# Mutating a minibinder against a TusA family sulfurtransferase

Target, a TusA family sulfurtransferase from Alphaproteobacteria: MIENSDQQRALLAHQTLDISHESCPMTFVRTRLALDRLPIGQVLLVLLQGAEPIANVPRASASLGHEIVEMALGSDGITRLWIRKSAPR

Starting binder, 90 residues: MDIKEKIKKIVKKALEKYPEELSGFINSPEAEIDVYYEKKIIDGKTYLYFVVYMRNKKTEKYKIIAFRVYVEENEDFEDNFSFEEFEIIQ

A model of the two together, with the target as the first chain:
Amino acid sequence: MIENSDQQRALLAHQTLDISHESCPMTFVRTRLALDRLPIGQVLLVLLQGAEPIANVPRASASLGHEIVEMALGSDGITRLWIRKSAPR
Amino acid sequence: MDIKEKIKKIVKKALEKYPEELSGFINSPEAEIDVYYEKKIIDGKTYLYFVVYMRNKKTEKYKIIAFRVYVEENEDFEDNFSFEEFEIIQ
């Protein structure tokens, strides 16, 4: 019953990072750098391509304590990942 | 030697290559140093691609170094590591 608010927050990306042409481990490190510089509560949109980054970036971001708001495959073949910056651990 | 010990030696050698550039992170109690690596096979050869993320939690300064290491088939690759595609990213 209270699931729609996350979709609205996922659409409000404060910064976009396009790593759709990169490979691991650089894909996650660039995502981590962007998240470390982002104010707490703001949302990073990450553009991903390829099975490894699509599996690894959300998992590694969540293990750092950030919120995975939404992940969706677009009609352009690019996977979009919305991550909310959480407080440091 | 197991793989974890070899990874530690590789990272130690990499950090020693540029001591002046990395001085704000090495031996600092405020520094976070995290190592990411991935094995990749290119033209039949095995490489370990490394990215080392360093952050000083108080100053919020960071440094990222990236490089790869060739892994020989016999597991006894030398402690004298040859770094390829070494890059310092800020």

The target site ran from loop residues Ser23 and Cys24 into a helical stretch, where hydrophobic Pro25, Met26, Phe28, Val29 and Leu33 lay among charged Arg30, Arg32, Asp36 and Arg37. The binder faced it with side chains from four strands. All structures here were predicted, and every verdict on binding was calculated from them rather than measured.

## K9A

K9A was predicted to be harmless. The binder's Lys9, in the first helix, had no lasting contact with the target, and neither did alanine. The starting design remained the current lead.

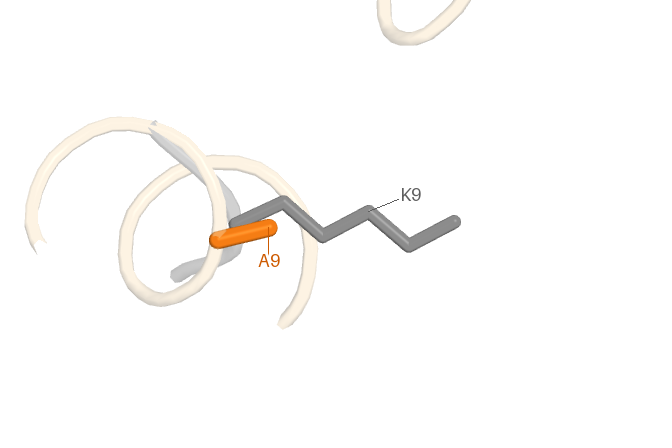
K9A, with no target residue near enough to draw; close-ups show the old side chain in gray, the new in orange and target residues in blue. Only one of the repeated predictions is pictured each time, with dashes for its possible hydrogen bonds; a bond that most other predictions lack is treated as absent in the text.

## I89F

I89F was predicted to impair binding severely. The binder's Ile89, on strand 4, had rested against the target's Met26, but phenylalanine left no reliable model of the complex. The larger, rigid ring may not have fitted there.

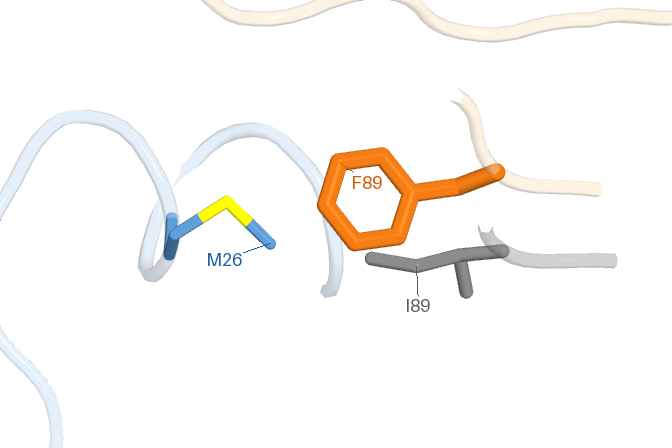
I89F beside the target's Met26.

## Y62H

Y62H came out level in the prediction and was not kept. On strand 3, the binder's Tyr62 had touched the target's Leu33 and Arg37. Histidine retained only Leu33, suggesting that the Arg37 contact was dispensable.

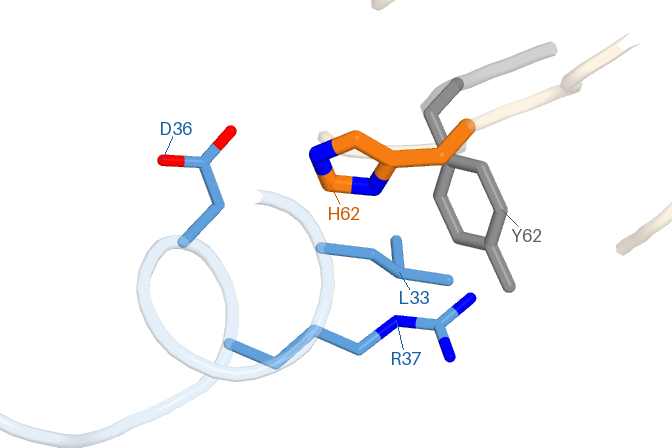
Y62H with the target's Leu33, Asp36 and Arg37.

## Y36F + K40T

Y36F + K40T fell far behind in the prediction. On strand 1, the binder's Tyr36 had lain against the target's Phe28 and Val29 and hydrogen-bonded to Arg32. The binder's Lys40 had hydrogen-bonded to the target's Ser23 and Cys24 backbone. The double mutant could not be placed with confidence, and this design alone could not apportion the blame.

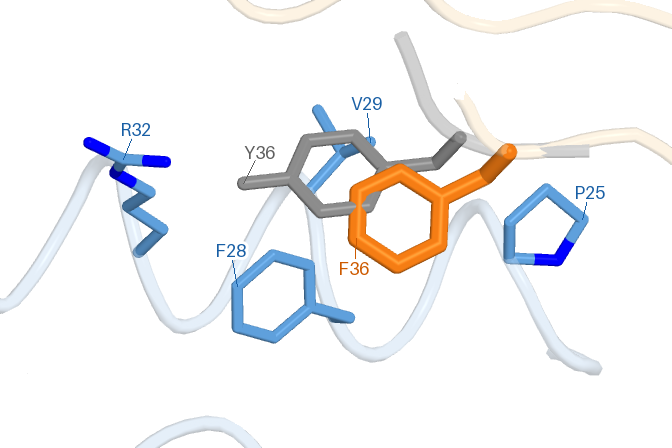
Y36F, from the pair, with the target's Pro25, Phe28, Val29 and Arg32.

## Y36F

Y36F alone was predicted to be very harmful. Phenylalanine preserved the ring but lacked the hydroxyl, and no dependable binding arrangement emerged. The hydrogen bond to the target's Arg32 was therefore probably important.

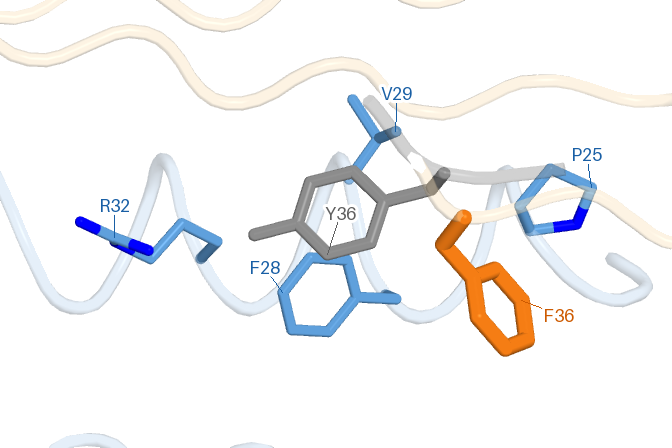
Y36F with the target's Pro25, Phe28, Val29 and Arg32.

## Y36E

Y36E was predicted to impair binding greatly. Glutamate could in principle pair with the target's Arg32, but it offered no ring to cover Phe28 and Val29, and its complex was uncertain. Together with Y36F, this suggested that the position needed both an aromatic surface and a polar tip.

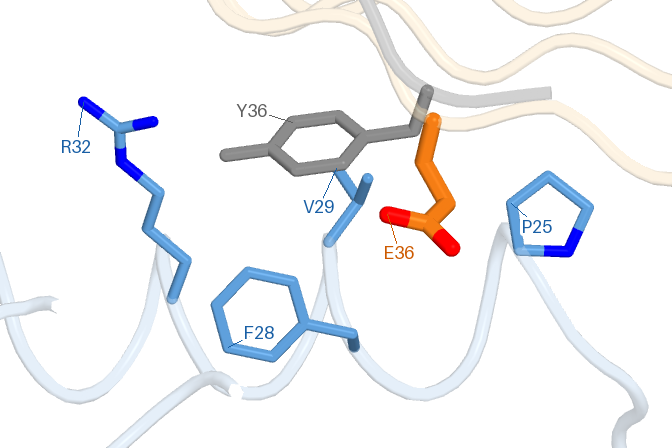
Y36E, overlaid on the earlier design's pose, with the target's Pro25, Phe28, Val29 and Arg32.

## Y62V

Y62V came out ahead in the prediction and became the current lead. Valine held on to the target's Leu33 and gave up Arg37, while the binder's Val51 and Ile89 both lost touch with the target's Met26. Histidine had also dropped Arg37, without benefit, so that loss did not explain the gain. A compact, branched hydrophobe may simply have suited the strand and the neighboring leucine better.

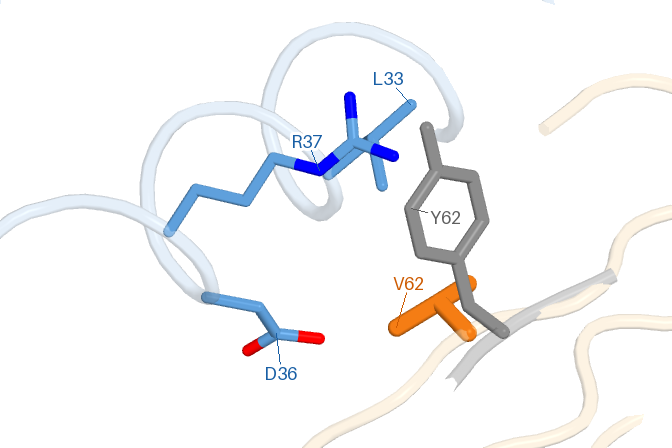
Y62V with the target's Leu33, Asp36 and Arg37.

## F86L

F86L was predicted to improve binding and joined Y62V in the current lead. Neither phenylalanine nor leucine at this strand 4 position made steady contact with the target. However, the binder's adjacent Glu87 gained a salt bridge to the target's Arg30, perhaps because the smaller side chain let the strand settle differently.

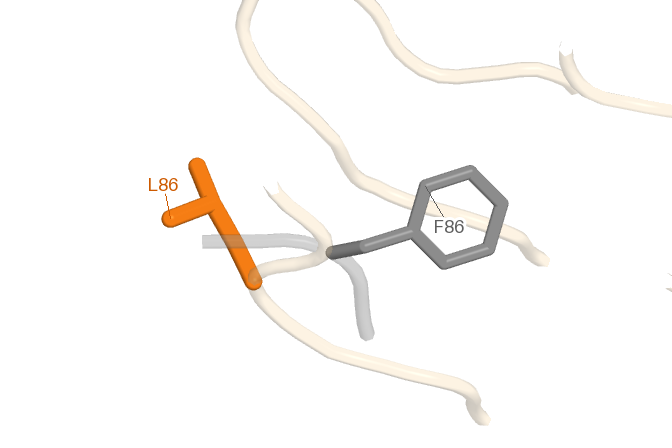
F86L, with no target residue close enough to draw.

## Y49Q

Y49Q was predicted to be harmful. The binder's Tyr49, on strand 2, had only grazed the target's Pro25, whereas glutamine sat against it, and the binder's Ile89 regained the target's Met26. Yet the salt bridge from the binder's Glu87 to the target's Arg30 disappeared, a loss that may have outweighed the added packing.

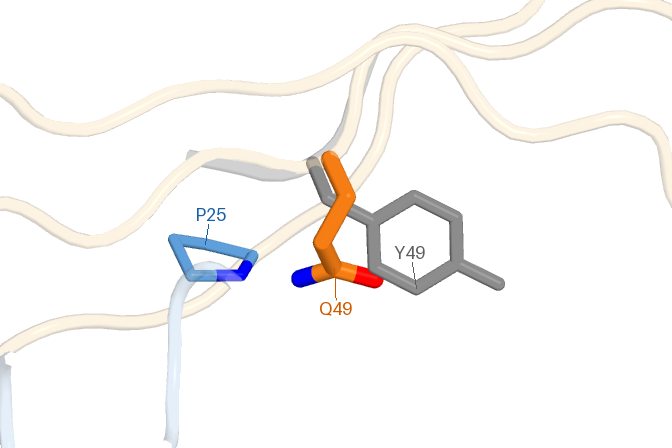
Y49Q beside the target's Pro25.

## K40T

With K40T alone, the design came out far behind in the prediction. The hydrogen bonds from the binder's Lys40 to the target's Ser23 and Cys24 backbone gave way to an unreliable model. Threonine can donate a hydrogen bond but was probably too short to reach this loop. Each half of Y36F + K40T had now been damaging by itself.

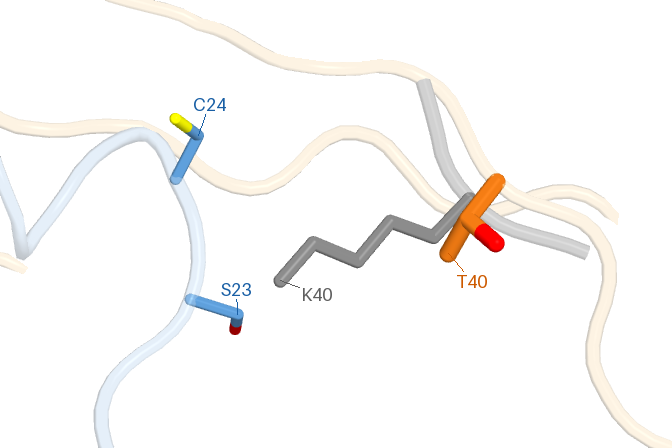
K40T, overlaid on the earlier design's pose, with the target's Ser23 and Cys24.

## K40V

K40V was predicted to be strongly harmful. Valine had neither lysine's reach nor any side-chain donor for the target's Ser23 and Cys24, and the binder again found no convincing placement.

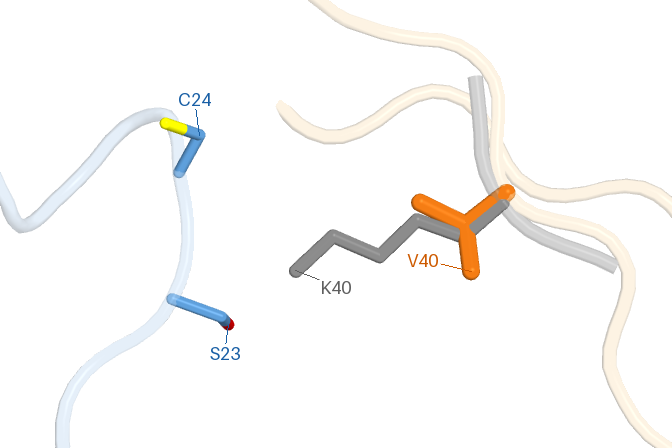
K40V, overlaid on the earlier design's pose, with the target's Ser23 and Cys24.

## D34E + V62R

D34E + V62R was predicted to impair binding sharply. The binder's Asp34, on strand 1, had formed a salt bridge with the target's Arg32, and its Val62 had touched the target's Leu33. The new complex was too uncertain to interpret. Glutamate's extra length might have upset the bridge, or arginine might have sat poorly by the leucine, but neither mutation was tested alone.

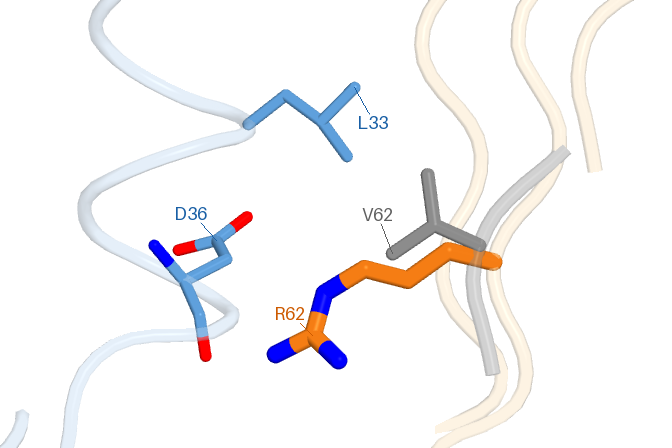
V62R, from the pair, overlaid on the earlier design's pose with the target's Leu33 and Asp36.

## T59L

T59L came out behind in the prediction. This binder loop position had no stable target contact as threonine or leucine. The binder's Arg55 gained packing against the target's Asp36, but the contacts did not account for the decline.

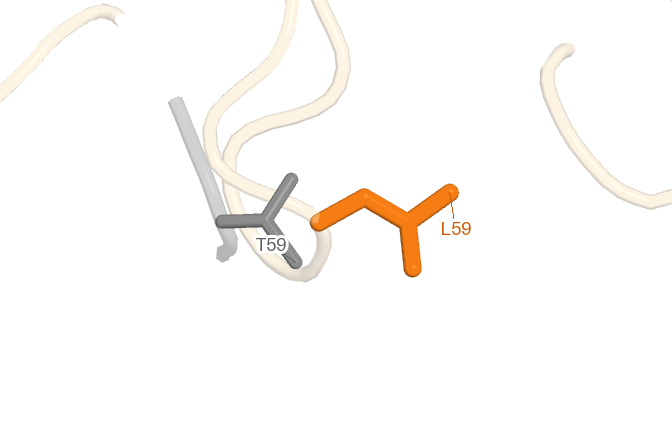
T59L, with no target residue close enough to draw.

## I64Y

I64Y was predicted to be very harmful. The binder's Ile64, on strand 3, had nestled against the target's Val29 and Leu33. Tyrosine yielded no trustworthy complex, plausibly because its bulk and hydroxyl were a poor match for this hydrophobic patch.

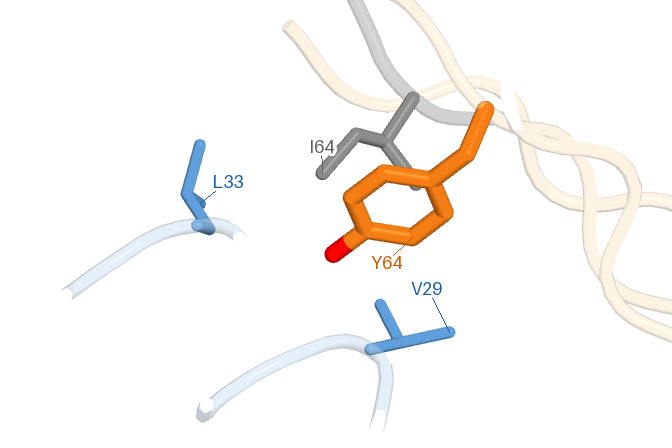
I64Y with the target's Val29 and Leu33.

## E38A + V51A

E38A + V51A was predicted to be helpful, and both mutations entered the current lead. On strand 1, the binder's Glu38 had touched the target's Cys24 but also lay near the like-charged target Glu52. Alanine kept the contact and removed that charge. On strand 2, the binder's Ala51 still met the target's Val29, as valine had. Relief of repulsion was a plausible cause, although the two contributions were never separated.

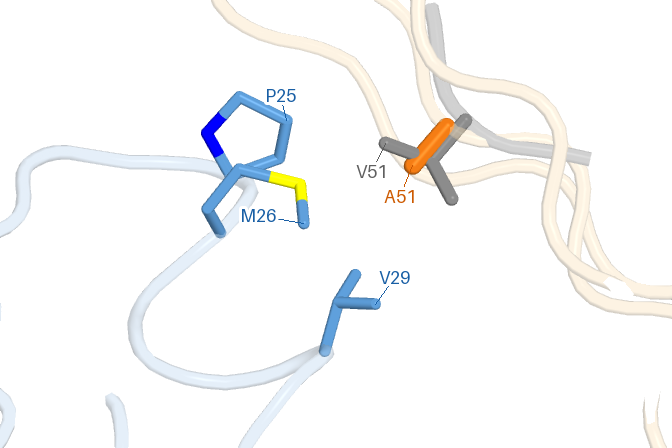
V51A, from the pair, with the target's Pro25, Met26 and Val29.

## I64T

I64T left the design far behind in the prediction. Threonine only brushed the target's Val29 and Leu33, and the binder's Val62 lost Leu33 too. New packing, from the binder's Tyr49 and Ala51 to the target's Pro25 and from its Tyr53 to the target's Asp36, did not compensate. With tyrosine also disfavored, the patch appeared to need a medium-sized, nonpolar partner.

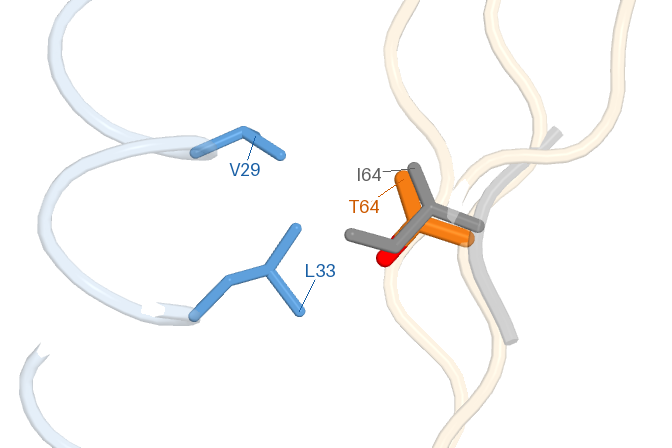
I64T with the target's Val29 and Leu33.

## F77L

F77L was predicted to leave binding essentially unchanged and was not adopted. Neither residue at this binder loop position engaged the target consistently.

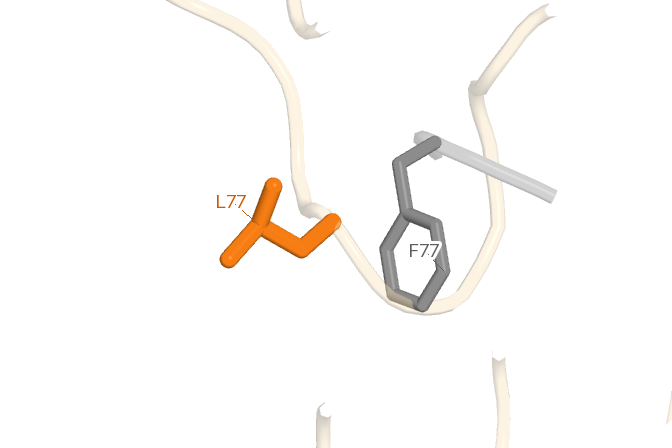
F77L, with the old binder overlaid on the new pose and no target residue close enough to draw.

## K40Y

K40Y was predicted to impair binding substantially. Tyrosine lay against the target's Cys24 and still hydrogen-bonded to its backbone, and the binder's Ala66 gained contact with the target's Met26. The hydrogen bond to the target's Ser23 was lost, however. Like threonine and valine, tyrosine also lacked a positive charge, so lysine's advantage may have come from combining length, flexibility and a charged donor.

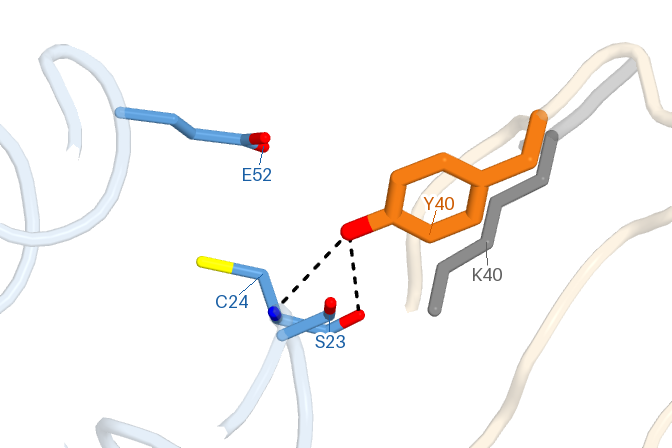
K40Y with the target's Ser23, Cys24 and Glu52.

## The final design

The best design carried E38A + V51A + Y62V + F86L. It came out far ahead of the start in the prediction, with a confidently modelled interface.

Final sequence: MDIKEKIKKIVKKALEKYPEELSGFINSPEAEIDVYYAKKIIDGKTYLYFAVYMRNKKTEKVKIIAFRVYVEENEDFEDNFSFEELEIIQ

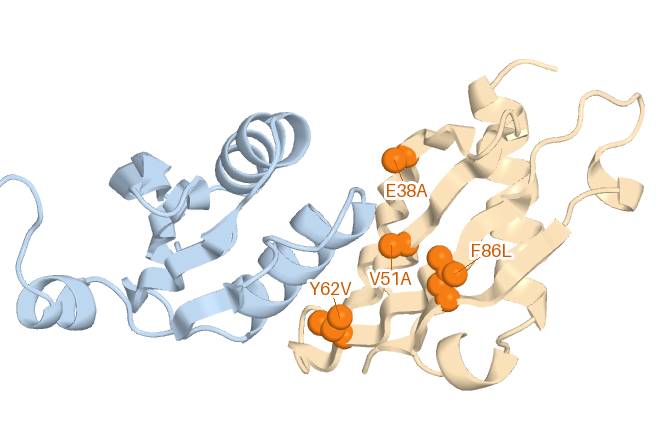
The final complex, with the target in pale blue, the binder in pale orange and side chains that differ from the start as orange spheres.

## What this target wants

The predictions favored tyrosine at binder position 36, with its ring against the target's Phe28 and Val29 and its hydroxyl bonded to Arg32. They favored lysine at 40, reaching the target's Ser23 and Cys24 backbone, and isoleucine at 64, covering the target's Val29 and Leu33. Every replacement tried at these positions was predicted to be very harmful.

Around these anchors, the predictions favored compact side chains: valine at binder position 62, leucine at 86, and alanines at 38 and 51 as a pair. The modelled interface also retained salt bridges from the binder's Glu32 and Asp34 to the target's Arg32, from Arg55 to the target's Asp36, and from Glu87 to the target's Arg30. The binder's Tyr53 spanned the target's Val29, Arg32 and Leu33, hydrogen-bonding to Asp36 and the Leu33 backbone. None of these supporting residues was mutated alone.

The predictions argued against bulky or polar side chains at binder position 64, phenylalanine at 89, glutamine at 49, leucine at 59 and, more tentatively, an acid near the target's Glu52. Extra peripheral contacts did not make up for weakening an anchor.